Mutating a minibinder against Hypoxic response protein 1

The target is Hypoxic response protein 1 from Planctomycetia, possibly a single domain of it.

Target sequence: MKKNESVTKIMSANPVSIGQNEPVSAARKLLDEKGIHHLPITDGDQLVGILTSNDFLRVSFGEFGNQDARSLDAILDHTYKLADLMNADPVSIGSHDTVRDAATILANHNFHSVPVVDGARLVGIVTSSDLIQYLLDQY

Starting binder: MSEALRRLAEFLLRLEEKGDLSPEVRVPAKRLIEILLKGSEEVDEAFKDFLRSILKSGEPDSDLVEVVLKFLIEEIEEEEDEND

Modelled complex:
């Protein structure tokens, strides 16, 4: 069973996330600075949504009319809350689920990542790259 | 050669014929196809090079990623069957 390990062996533990009441501009900065494409949104430690870089880019194009990052951030924070932009019903897997479970979700849903939860608590994230790296490591 | 690896090779060949492989993946994928057709003992290294090329690709094709993940699922299921 070495090939079908717990997702916790391959996930990014304590993933970068943001609280649902934080400014939209804070989410923009995390996506830009961390080079991530998927940002879990939380209420306390509970997973309540996910924001993708494509979703965020769509909003930025709609608000684009000023090259100044401070002006864009102020517009975003005045116009939106994270709940307005996020997917509020994200597909997730449990911390006791396996590499096969994660691979099945990502393969069938054409997702780039899936959050890992313990109950409703966000504990990690698994990407397609994590799974491909895991497969590579078997050889 | 496993059935999963054979199916992967057939999918790669179709993508290559359609011109749908990205530049970063094309050469390693073609080498993997050649080695699988020859039955060479170098399959593991060719497969590893192919996987590395996907990881280095900025935005790999989603159909390609799907097939690789299905290969992983099949390998896990085959391993479990052998241990039963």
């Amino acid at each position: 069973m070495k090939k079908n390990e717990s997702v916790t062996k391959i996930m990014s533990a304590n993933p970068v996330s943001i609280g649902q009441n934080e400014p939209v501009s804070a989410a923009r900065k995390l996506l830009d600075e961390k080079g991530i494409h998927h940002l879990p949104i939380t209420d306390g430690d509970q997973l309540v949504g996910i924001l993708t870089s494509n979703d965020f880019l769509r909003v930025s194009f709609g608000e684009f009319g000023n090259q100044d990052a401070r002006s864009l951030d102020a517009i975003l924070d005045h116009t939106y809350k994270l709940a307005d932009l996020m997917n509020a019903d994200p597909v997730s897997i449990g911390s006791h689920d396996t590499v096969r479970d994660a691979a099945t979700i990502l393969a069938n849903h054409n997702f780039h990542s899936v959050p890992v939860v313990d109950g409703a608590r966000l504990v990690g994230i698994v990407t397609s790259s994590d799974l491909i790296q895991y497969l590579l490591d078997q050889y | 050669m496993s059935e999963a690896l054979r199916r992967l090779a057939e999918f790669l060949l179709r993508l290559e014929e359609k011109g749908d492989l990205s530049p970063e993946v094309r050469v390693p994928a073609k080498r993997l196809i050649e080695i699988l057709l020859k039955g060479s003992e170098e399959v593991d290294e060719a497969f590893k090079d192919f996987l590395r090329s996907i990881l280095k690709s900025g935005e790999p094709d989603s159909d390609l990623v799907e097939v690789v993940l299905k290969f992983l699922i099949e390998e896990i299921e085959e391993e479990e069957d052998e241990n039963d």

All structures and binding changes here are computed, and none has been checked by measurement.

Variant 1. L51F/I73Y alters the starting binder, our first incumbent. L51, on its third helix, rests against target I132, L135 and L136, while I73, on its fourth, meets target R100, A103 and T104. The likely outcome is a far looser binder. No reliable pose emerges; one or both aromatic rings may be too bulky for these sites.

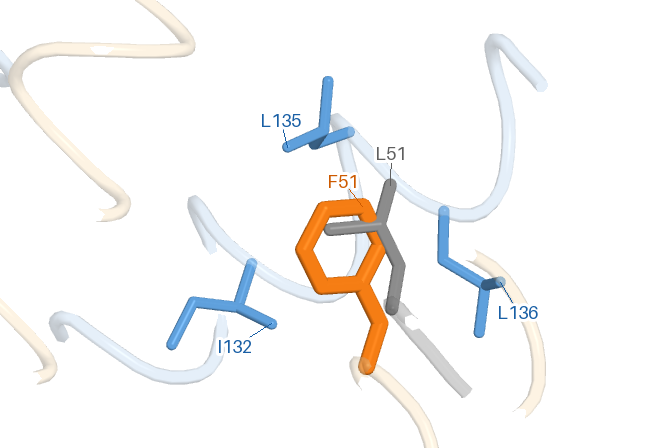
L51F beside target I132, L135 and L136, with the old side chain gray, the new one orange and target residues blue. Throughout, dashed lines are the polar contacts of just the one model drawn; only those that persist from model to model count as bonds in the text.

Variant 2. L51S/E66D changes the same leucine along with E66, which touches target A107 from the fourth helix. This binder is expected to bind much less avidly than the incumbent. Its placement is uncertain. A small, polar serine would cover the target's hydrophobic patch poorly, although the shorter acid at 66 may contribute.

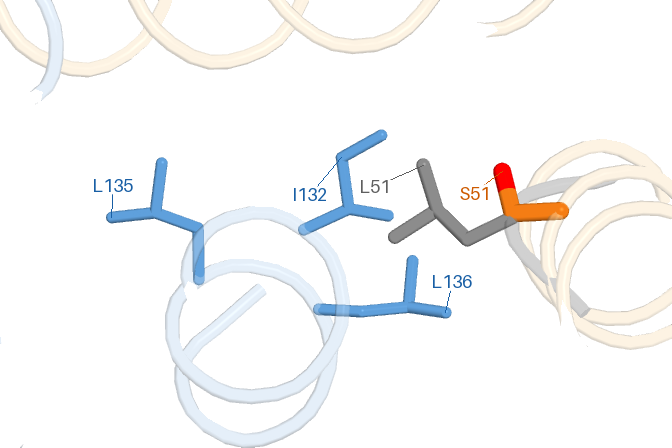
L51S with target I132, L135 and L136.

Variant 3. E77Y/E80L replaces two fourth-helix glutamates that form salt bridges with target R100; E80 also hydrogen-bonds to target N4. With both mutations present, the predicted grip stays about the same. Y77 lies against R100, L80 meets target K3, and binder I76 leaves N4. Either the polar links add little, as is common near solvent, or the new packing compensates.

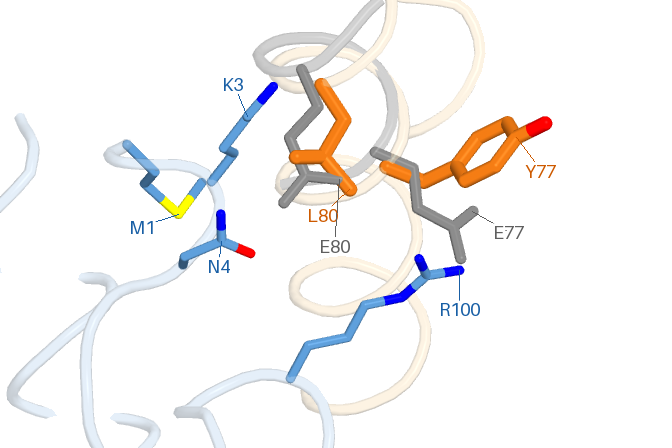
E77Y/E80L with target M1, K3, N4 and R100.

Variant 4. L51M/I73W revisits the leucine facing target I132, L135 and L136 and the isoleucine facing R100, A103 and T104. The pair is predicted to compromise affinity severely. The complex cannot be modelled with confidence. Methionine keeps the hydrophobicity but not the shape of leucine, and tryptophan demands much more room, so either could be responsible.

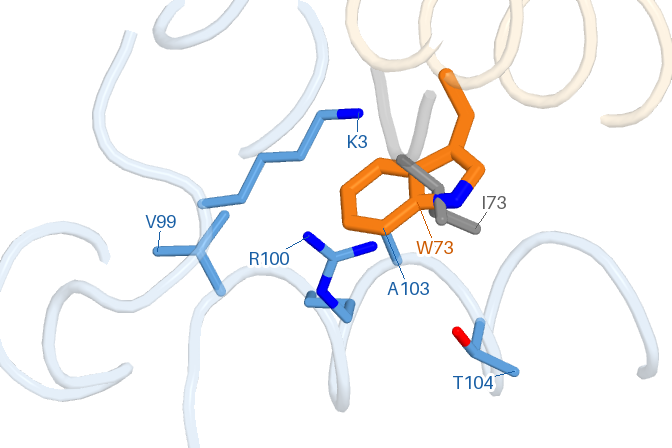
I73W with target K3, V99, R100, A103 and T104.

Variant 5. F47H/I73P changes F47, a third-helix contact with target L135 and Y139, and I73, which lies across target A103 and T104. Binding is likely to be far looser than the incumbent's. There is no dependable pose to inspect. Proline could disrupt the fourth helix, and histidine brings polarity to a hydrophobic contact.

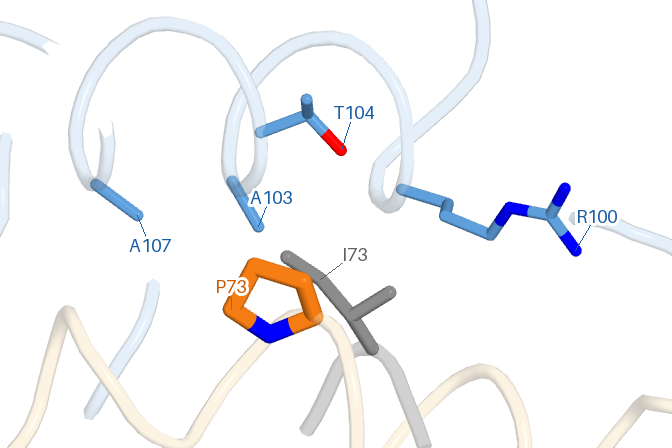
I73P with target R100, A103, T104 and A107.

Variant 6. L51P/K70E pairs the leucine on the target's hydrophobic patch with K70, which only grazes target A107 and N108. The model suggests much less avid binding. P51 reaches only L136, and E70 just brushes A107. Binder I76 gains target M1, but D44, F47 and R52 lose Y139, L135 and L136, respectively. These losses along the third helix suggest that proline distorts it.

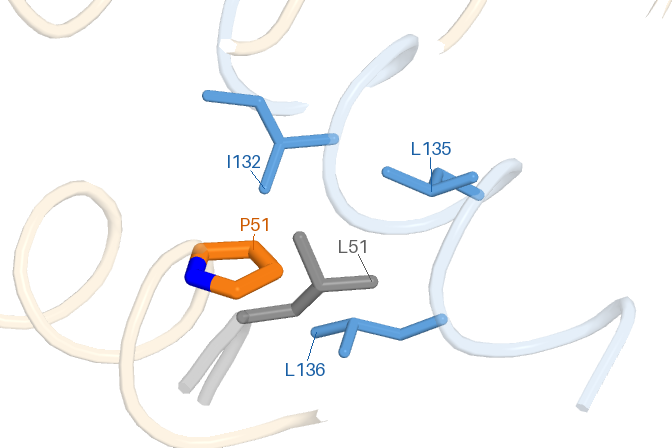
L51P with target I132, L135 and L136.

Variant 7. L51F/I73M again replaces the residues centred on target L135 and A103. With these mutations, the hold is predicted to loosen sharply. Once more, no convincing pose appears. Using flexible methionine instead of tyrosine at 73 does not rescue the first variant, which casts suspicion on their shared F51 without isolating it.

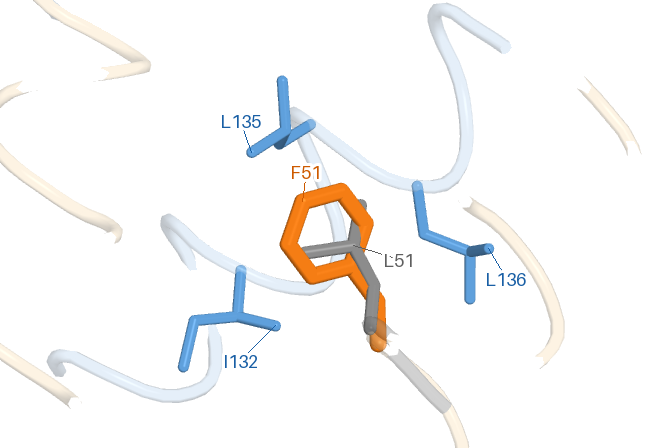
L51F, from L51F/I73M, with target I132, L135 and L136.

Variant 8. F71D/L72E changes fourth-helix neighbours: F71 touches target L135, and L72 nestles among L131, Y134 and L135. The mutations greatly compromise predicted affinity. The binder finds no well-defined position, plausibly because burying carboxylates against a hydrophobic surface strips them of water without offering a charged partner.

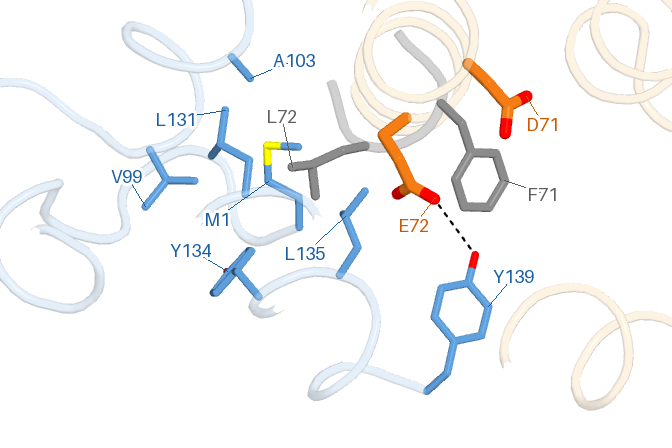
F71D/L72E with target M1, V99, A103, L131, Y134, L135 and Y139.

Variant 9. K70L/L72A alters the lysine skimming target A107 and N108 and the leucine contacting L131, Y134 and L135. The computed result is a far looser binder. L70 settles against A107, but A72 retains only L135. Binder I76 trades target N4 for M1, and E80 gains K3. These peripheral gains probably cannot make up for the hollow left by shortening L72.

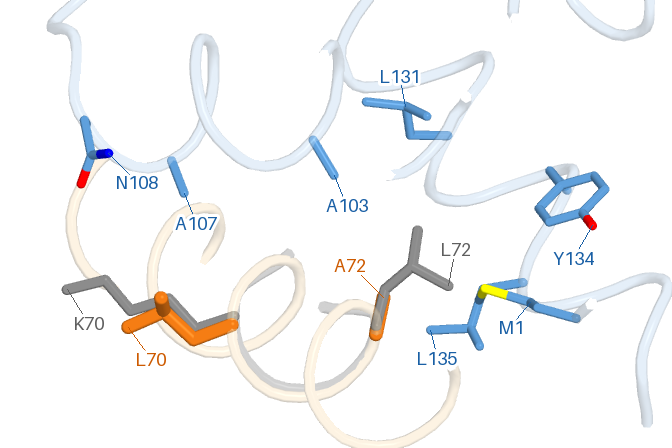
K70L/L72A with target M1, A103, A107, N108, L131, Y134 and L135.

Variant 10. F47Y/F71Y adds a hydroxyl to each of two rings that touch target L135, with F47 also touching Y139. This binder is expected to bind less avidly than the incumbent. Y47 keeps Y139 but loses L135, while Y71 keeps L135 and hydrogen-bonds to Y139. The new bond may not repay the cost of placing polar groups beside a hydrophobic patch.

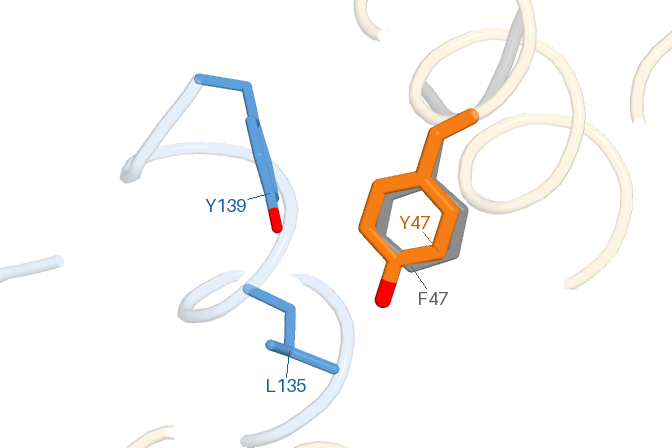
F47Y with target L135 and Y139.

Variant 11. D44P/E66K replaces D44, a third-helix contact with target Y139, and E66, next to target A107. With both in place, the predicted hold tightens, and this variant becomes the incumbent. P44 makes no lasting contact. K66 keeps A107 and hydrogen-bonds to target N110 and the backbone of H109. Binder K70 gains A107, I76 moves from N4 to M1, and E80 gains K3. Lysine's reach and donor group plausibly suit this target loop, though P44 may also help by stiffening the start of its helix.

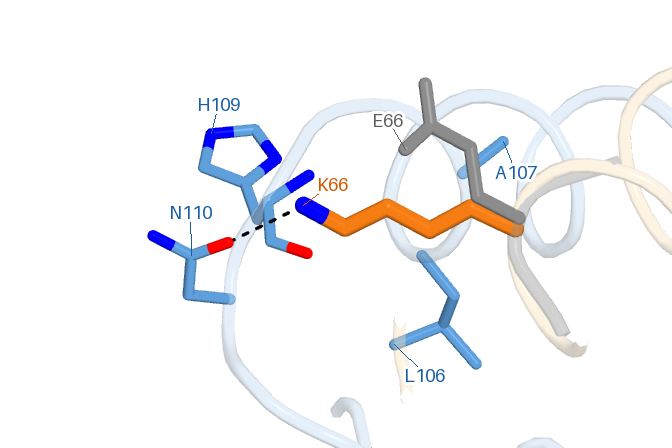
E66K with target L106, A107, H109 and N110.

Variant 12. F47M/G58I changes the ring against target L135 and Y139 and a binder loop glycine with no persistent target contact. The pair boosts predicted affinity and joins D44P/E66K in the new incumbent. M47 touches only Y139, I58 stays clear of the target, and binder K70 loses its hold on A107. The contacts do not explain the gain, and neither mutation can be credited alone.

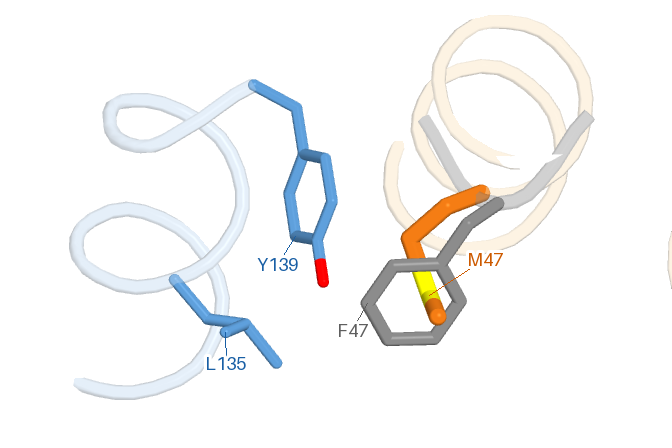
F47M with target L135 and Y139.

Variant 13. I73A/E77A trims I73, now against target A103 and T104, and E77, salt-bridged to target R100. The binder is likely on par with the incumbent, which stays. A73 makes only glancing contact, and A77 touches R100 without the bridge. Binder L69 gains target S128, I76 gains V99, and L72 exchanges M1 for A103. The neighbours seem to compensate, suggesting that neither original side chain is essential.

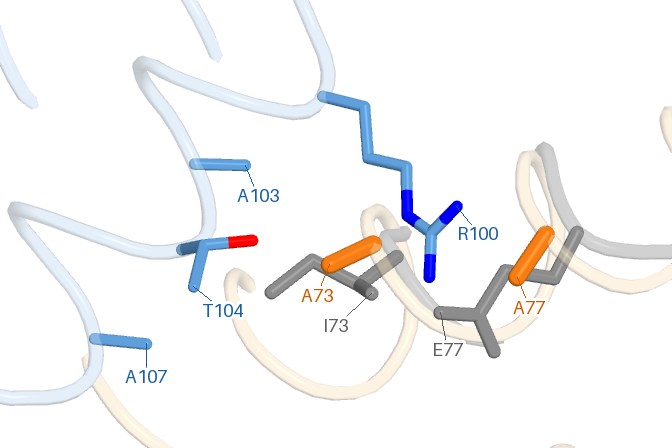
I73A/E77A with target R100, A103, T104 and A107.

Variant 14. D20V/K48R changes a binder loop residue with no regular target contact and K48, which lies along target L136 and Y139. The variant is expected to bind about as avidly as the incumbent and is not kept. V20 remains off the interface. R48 keeps both contacts and hydrogen-bonds to the Y139 backbone, while binder E80 loses its bridge to R100. The polar gain and loss may cancel, or both may be minor.

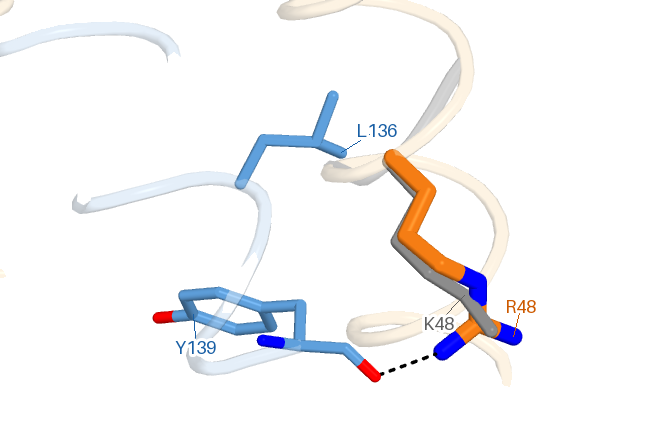
K48R with target L136 and Y139.

Variant 15. L51I/K66Y changes the leucine against target I132, L135 and L136 and the lysine that touches A107 and hydrogen-bonds to N110. With this pair, the modelled hold loosens greatly. The binder shifts, leaving I51 with only L136. Y66 lies against A107 and N110 and bonds to the A107 backbone instead. Binder V68 and L69 gain I132, but L69 loses A107, R52 loses L136, and F71 moves from L135 to Y139. Isoleucine's branching close to the backbone may spoil the fit, though tyrosine could also drive the shift.

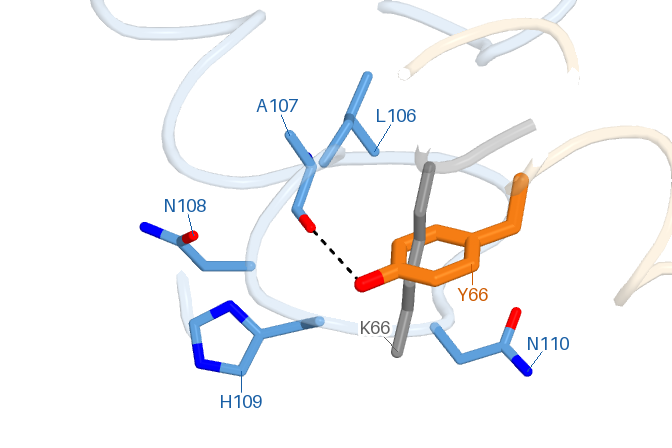
K66Y with target L106, A107, N108, H109 and N110.

Variant 16. M47F/I76L restores phenylalanine where M47 touches target Y139 and alters I76, which meets target M1 and R100. The mutations compromise predicted affinity. F47 regains L135 and L76 adds V99, while binder E80 loses its R100 bridge. Extra hydrophobic contact is therefore no guarantee of improvement. The result fits a preference for methionine at 47, but I76L could equally be responsible.

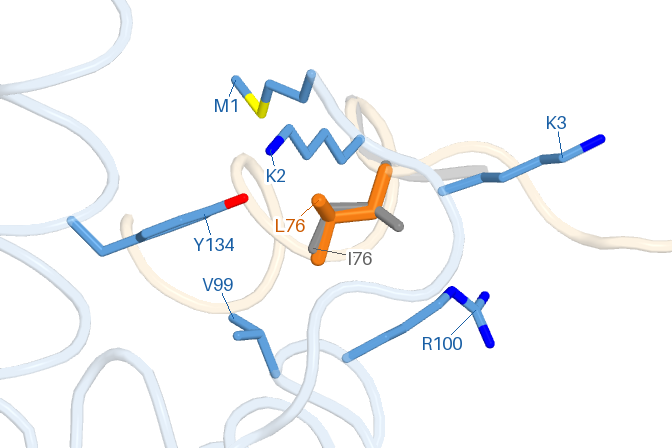
I76L with target M1, K2, K3, V99, R100 and Y134.

Variant 17. P44A/E80Q replaces P44, at the fringe of target Y139, and E80, which touches target K3 and forms a salt bridge with R100. Binding likely matches the incumbent's, so the incumbent remains. A44 is just as peripheral, and Q80 keeps K3 without the bridge. Both the proline and the charge appear dispensable, which points toward K66 as the source of the earlier D44P/E66K gain.

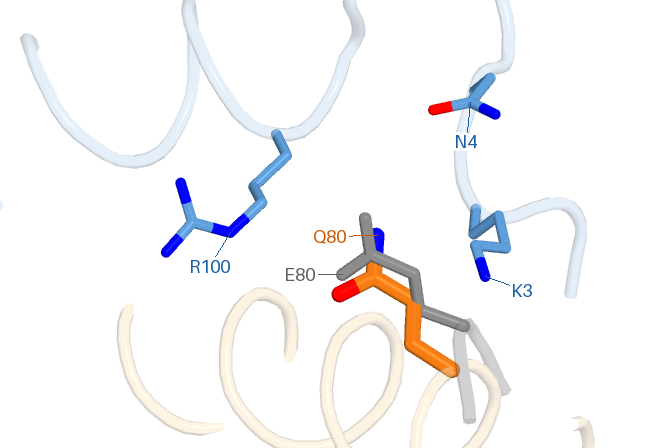
E80Q with target K3, N4 and R100.

The best design is variant 12, carrying D44P/F47M/G58I/E66K. It has a confidently modelled interface and is predicted to bind far better than the start.

Final binder: MSEALRRLAEFLLRLEEKGDLSPEVRVPAKRLIEILLKGSEEVPEAMKDFLRSILKSIEPDSDLVKVVLKFLIEEIEEEEDEND

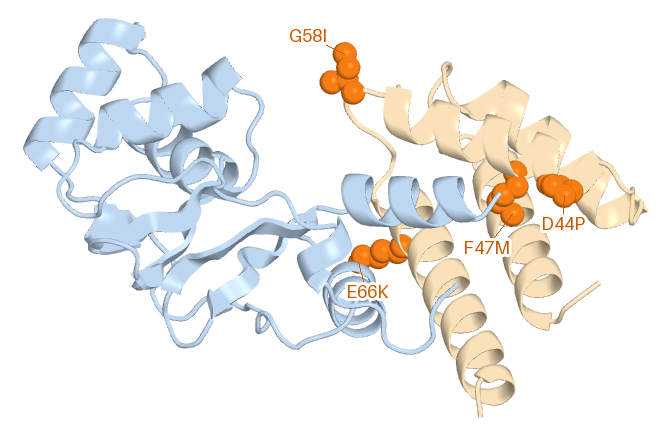
The final complex, with the target pale blue, the binder pale orange and side chains that differ from the start as orange spheres.

The predictions favor a binder whose third and fourth helices cover the target's L131, I132, L135 and L136 with well-fitted hydrophobic side chains. Leucines at binder positions 51 and 72 appear central: every variant replacing either fares far worse, although each carries a second mutation. Binder L55, L69 and F71 complete this surface, but L55 and L69 are untested.

At the edges, the predictions favor a long hydrogen-bond donor, lysine, at binder position 66 near target N110. They also favor methionine at 47 against target Y139, accompanied by I58 and I76. Lysine or arginine serves at 48. Positions 44, 77 and 80 are more permissive, 73 tolerates alanine, and the salt bridges to target R100 appear optional.

The models argue against charges or cavities on the hydrophobic face, added hydroxyls on the rings beside target L135, prolines within the contacting helices, and even conservative replacements of binder L51.